Biochemist: The target is a Klebsiella OmpA family protein, possibly just one domain, and the binder is an 86-residue minibinder.

Target: LALRKKKRAGGGGFTGITHSRLEGHTDNYGEDSYNEALSLKRANSVADAWAEGAHVPRSNLVTRGLGKKYPIASNDTAAGRAENRRVTVVISTP

Starting binder: MSNTITVTITYPDDDDSDAVLVSISVNGNPVASVLVKADDDLDEDDSEEVIRVRVDDDARLRVRIVYEVVNGKITRRKFDPILELQ

Predicted starting complex, target first:
């Protein structure tokens, strides 16, 4: 049983995480629909890698592409735009 | 008690892809911020960075990021968070 032995490399197993939310974001360059698609693609890429690496069912990971709708820094500076280009992964333990 | 762990991955654009910033907070409190940067010695092989963060007395979060470096640039990134319990 891979999960029972699950210590093929990392030792400790994945427990306590049942569902997680991943939200992609862009800076303000480009059109809204393009940025929503791009941010969703990034969120899915992270979710796919996470499901494979941590042996989490992909259906437990919810992804959203939020485009440029929710900046956390100024889009007027390069540093602020870099901060806005992000994927946020929210993990809850029981 | 439950915990909410937020991992934020900030991406460079394609013109500046030799680094990614990984920030981790627990219950809204920042606990780690690590710049993952391409190593000059890793020019054609996959590489990885591992960030370990204690979430509470019995839980640690391990974040593994796998990337490939070509001409000093990161060309592929994967994110592999693993919550490990003692």

Where do they meet?

Structural biologist: The binder's first strand pairs with the target strand running from Arg86 to Thr93, while its sixth lies near the target helix carrying Trp50. All structures and binding changes here are computed, with no measurement to confirm them.

Biochemist: What does N3F+P81A do?

Structural biologist: Predicted affinity decreases sharply. Binder Asn3 hydrogen-bonds to target Thr93, and binder Pro81 rests against target Trp50. Phenylalanine has no polar group and alanine offers less surface, but the variant cannot be placed reliably, so the cause is uncertain.

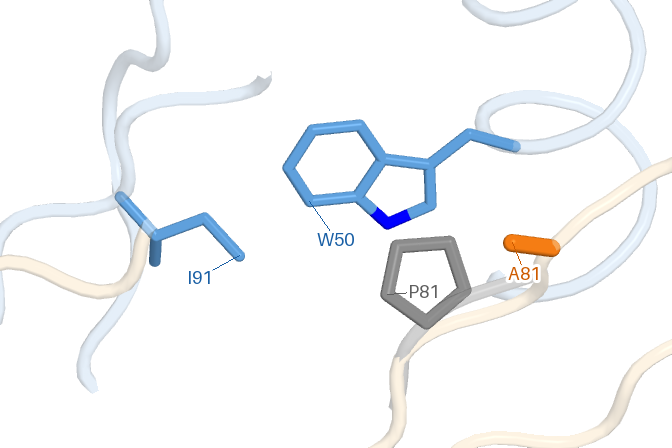
P81A near target Trp50 and Ile91, overlaid on the earlier pose, with the old side chain gray, the new orange and target residues blue. Here and below, any dashes link polar atoms that lie close in one sampled model; some don't hold up in repeat predictions, and the text doesn't count them.

Biochemist: And I5R+I82V?

Structural biologist: It is predicted to weaken binding greatly, and no dependable pose emerges. Binder Ile5 pairs with target Ile91, a nonpolar neighbor that may suit arginine poorly. Binder Ile82 has no lasting contact to lose.

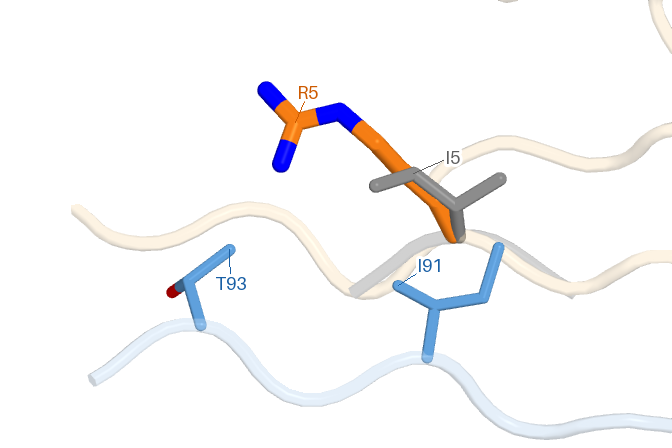
I5R beside target Ile91 and Thr93.

Biochemist: How does N3M+F79I fare?

Structural biologist: It underperforms in silico, with an uncertain placement. Methionine removes the binder's amide near target Thr93, and isoleucine replaces a ring that skims target Val46, Ala49 and Trp50. Either could matter.

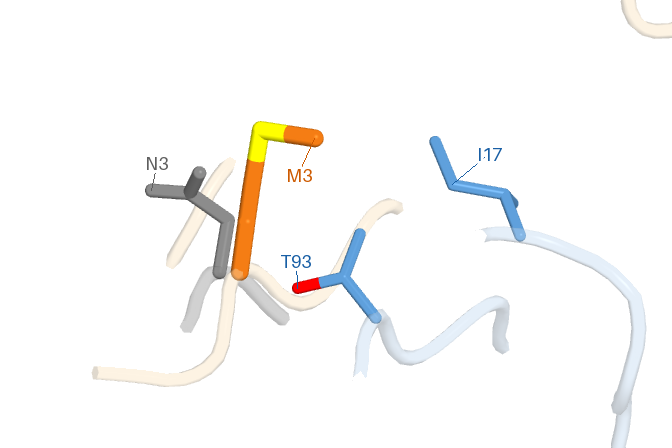
N3M with target Ile17 and Thr93.

Biochemist: What about S2L+I5L?

Structural biologist: The pair is predicted to impair binding. Binder Leu5 keeps the backbone pairing and adds side-chain contact with target Ile91, but Leu2 loses serine's faint touch on target Pro94, and the binder moves. The contacts alone don't explain the decline.

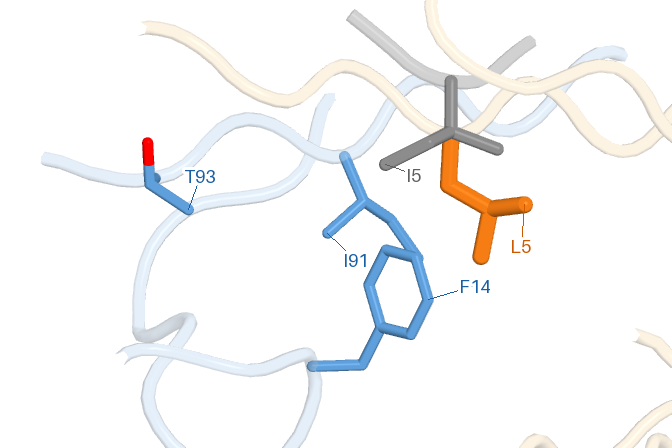
I5L among target Phe14, Ile91 and Thr93.

Biochemist: And V7L+L85I?

Structural biologist: Predicted affinity is essentially unchanged. Binder Leu7 still pairs with target Val89 and now leans against it, while Ile85 gains contact with target Pro94. The extra nonpolar contact brings no evident benefit, so the starting design remains the current lead.

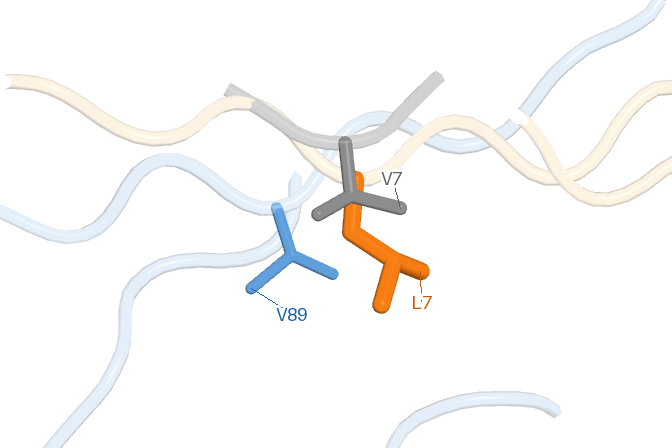
V7L next to target Val89.

Biochemist: What happens with Y11Q+D13E, in the loop after the first strand?

Structural biologist: It is predicted to destabilize the complex. Binder Tyr11 lies against target Arg42 and Arg86 and hydrogen-bonds through its backbone to Arg85, which binder Asp13 grazes. Aromatic rings suit arginine's flat face, and glutamine may be a poor substitute, though the new pose is too uncertain to tell.

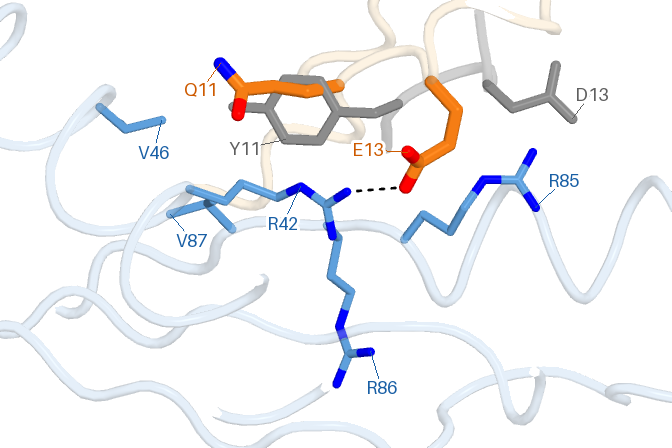
Y11Q+D13E near target Arg42, Val46, Arg85, Arg86 and Val87.

Biochemist: And S2T+Y11R?

Structural biologist: Predicted affinity decreases. Binder Arg11 loses tyrosine's contacts and hydrogen bonds, only brushing target Ala82 and Arg85. The binder repositions, bringing its Thr10 against target Arg86, while Thr2 behaves like serine. Both replacements of Tyr11 are consistent with a preference for the ring, and here charge repulsion may contribute.

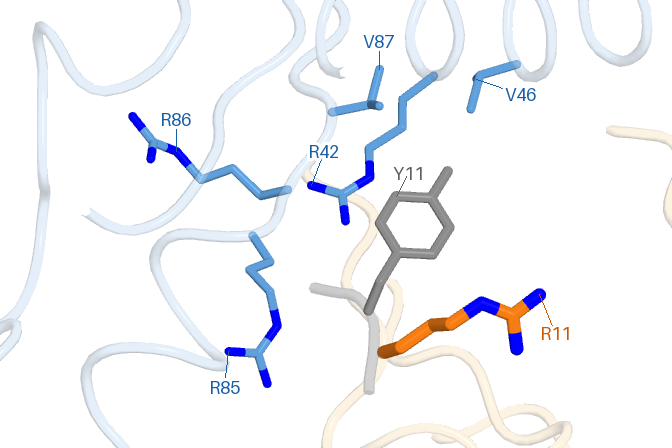
Y11R near target Arg42, Val46, Arg85, Arg86 and Val87.

Biochemist: What of F79E+P81R, on the sixth strand?

Structural biologist: It is predicted to impair binding severely, leaving no trustworthy pose. Two nonpolar binder residues near target Trp50 become charged, and burying charges against that surface would probably be costly.

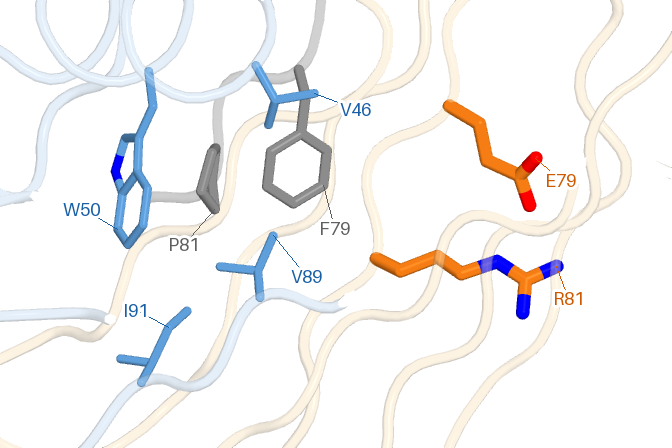
F79E+P81R overlaid on the earlier pose, with target Val46, Trp50, Val89 and Ile91.

Biochemist: How about D45G+I82R?

Structural biologist: Predicted affinity increases greatly, and this becomes the current lead. Binder Arg82 lightly reaches target His55, where isoleucine had no steady contact, and loop position 45 stays off the interface. The binder settles differently, with its Asp14 against target Arg85. That adjustment may matter more than arginine's slight contact, but neither mutation can take sole credit.

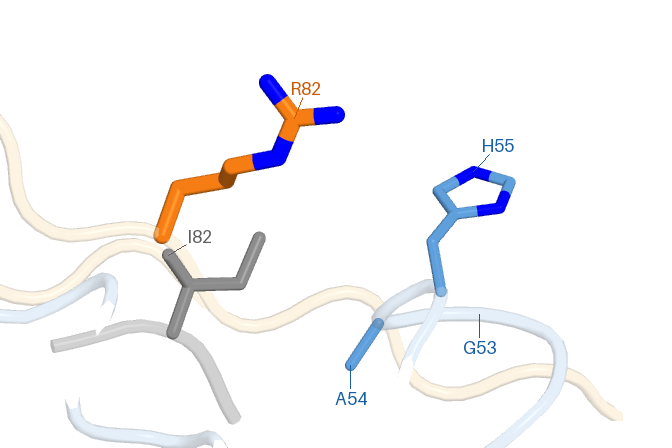
I82R beside target Gly53, Ala54 and His55.

Biochemist: On that background, what does I9L+K78R do?

Structural biologist: It underperforms the current lead in silico. Binder Leu9 keeps its pairing with target Val87 and adds Val46, while Arg78 gives up lysine's contact with target Glu52 and just grazes Ala49. Despite gains elsewhere, including a salt bridge, binder Val7 leaves target Trp50, and binder Tyr11 loses target Arg42 and a hydrogen bond to Arg85. Those losses may outweigh the gains.

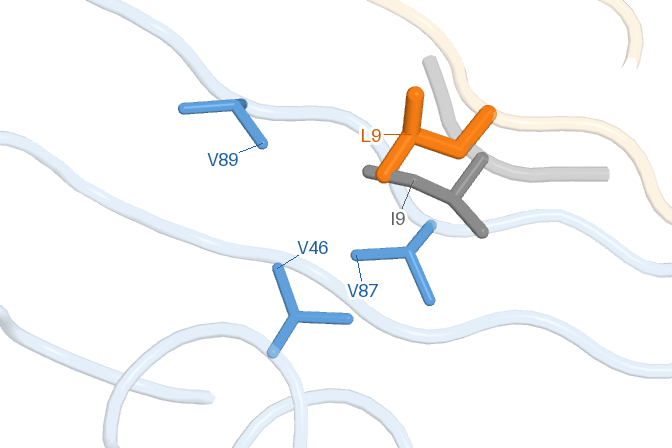
I9L among target Val46, Val87 and Val89.

Biochemist: And S2P+L85P?

Structural biologist: Predicted binding stays about level, so neither mutation is kept. Binder Pro2 skims target Thr93 and Pro94 as serine does, and Pro85 picks up target Phe14. Both ends of the binder seem tolerant here.

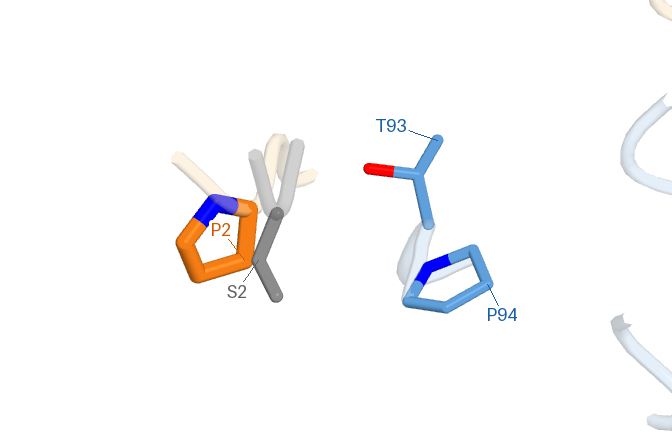
S2P near target Thr93 and Pro94.

Biochemist: What about N3R+R82V?

Structural biologist: It is predicted to destabilize the complex markedly. Binder Arg3 preserves the hydrogen bonds to target Thr93, but Val82 no longer reaches target His55. As the binder shifts, its Tyr11 slips off target Arg85 and Arg86, and its Asp14 loses a salt bridge to target Arg42. The disruption thus extends well beyond the mutated sites.

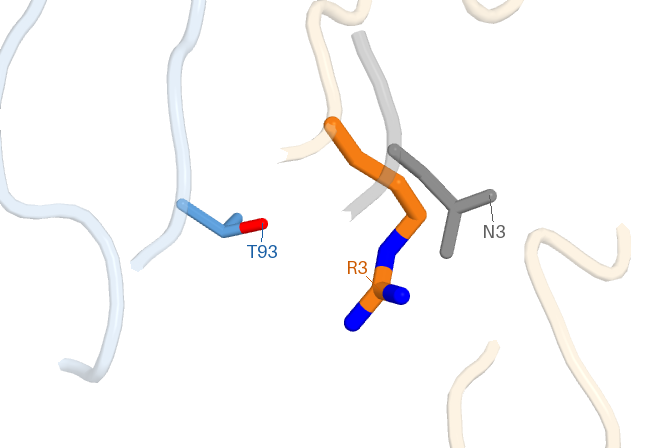
N3R beside target Thr93.

Biochemist: And A59R+K78L?

Structural biologist: This is predicted to strengthen binding and becomes the current lead. On the binder's fifth strand, Arg59 hydrogen-bonds to target Thr93 and the Pro94 backbone, where alanine made no steady contact. Binder Leu78 keeps lysine's contact with target Glu52 and adds Ala49, a suitable nonpolar partner. Binder Arg76 also forms a salt bridge with target Glu52, and binder Leu83 meets target Ile17. Either mutation, or both, could be responsible.

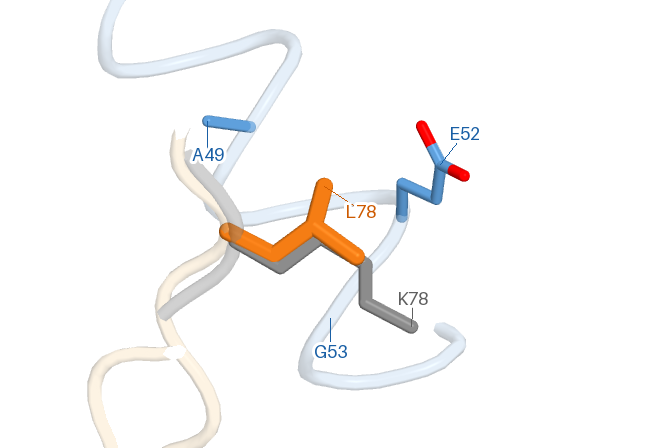
K78L with target Ala49, Glu52 and Gly53.

Biochemist: What does S2P+D13E do from there?

Structural biologist: Predicted affinity decreases. Both binder positions keep their faint contacts, and binder Leu85 even gains target Phe14, so the contacts offer no explanation. Since S2P appeared in a neutral variant and D13E in an unfavorable one, the longer acid is the likelier suspect, though it is never isolated.

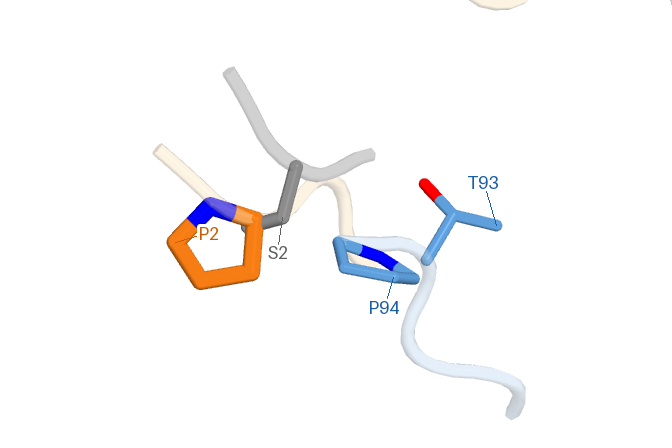
S2P with target Thr93 and Pro94.

Biochemist: And M1S+R82V?

Structural biologist: It is predicted to weaken binding. Binder Ser1 grazes the same residues as methionine. Binder Arg82 lightly spans target Gly13, Thr15, Ala54 and His55, whereas valine only brushes Phe14, and neighboring binder Pro81 loses target Ala54. Every variant with Val82 underperforms in silico, which suggests that reach helps here, though each carries a second mutation.

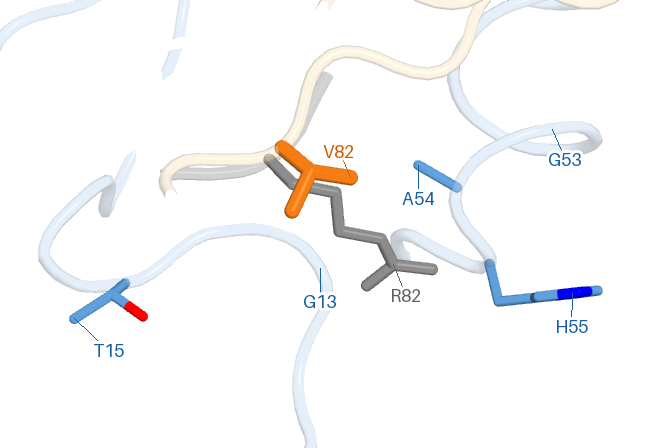
R82V near target Gly13, Thr15, Gly53, Ala54 and His55.

Biochemist: How does V7T+R77F fare?

Structural biologist: It underperforms by a wide margin in silico. Binder Thr7 still pairs with target Val89 but loses valine's contact with Trp50, while Phe77 skims target Ala49 as arginine does. Binder Ile9 gains target Val46, yet binder Phe79 and Pro81 lose target Ala54, and binder Asp14 no longer lies against target Arg85. With leucine seemingly tolerated at position 7, threonine's hydroxyl may be the problem.

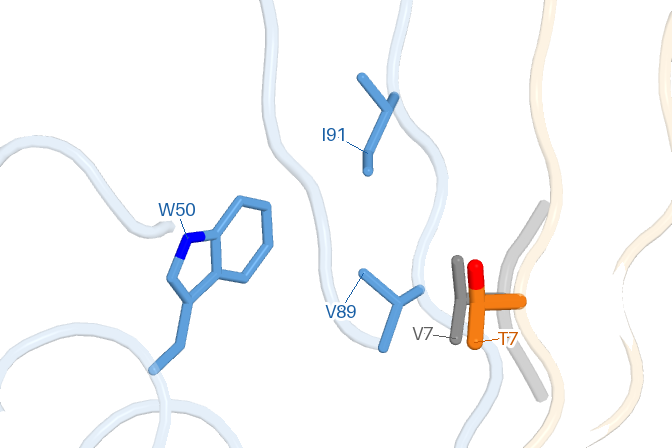
V7T among target Trp50, Val89 and Ile91.

Biochemist: Which design is best overall?

Structural biologist: The one carrying D45G+A59R+K78L+I82R. It far outperforms the start in silico, with a confidently modelled interface.

Final binder: MSNTITVTITYPDDDDSDAVLVSISVNGNPVASVLVKADDDLDEGDSEEVIRVRVDDDRRLRVRIVYEVVNGKITRRLFDPRLELQ

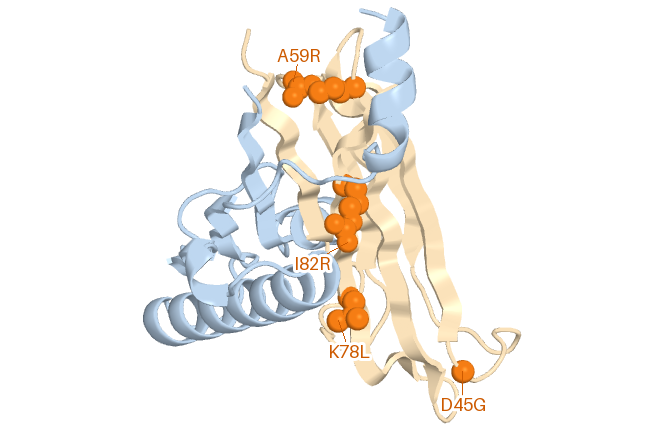
The final complex, with the target pale blue, the binder pale orange and side chains that differ from the start as orange spheres.

Biochemist: So what does this target want from a binder?

Structural biologist: The predictions favor a strand pairing binder positions 3, 5, 7 and 9 with target Thr93, Ile91, Val89 and Val87, retaining Asn3 and the three aliphatic side chains. Around target Trp50 they favor nonpolar residues: binder Val7, Phe79 and Pro81, with Leu78 and Leu83 nearby. The target's Arg42, Arg85 and Arg86 patch suits the binder's aromatic Tyr11 and acidic Asp14 and Asp16. At the margins, the favored design uses binder Arg59 and Arg76 for polar bonds and Arg82 for reach, alongside Gly45 away from the interface.

Because mutations come in pairs, individual effects remain inferences. Still, the predictions argue against polar or charged replacements near target Trp50 and Ile91, removing the ring at binder position 11, or shortening binder Arg82 to valine. Extra contacts alone do not promise higher predicted affinity.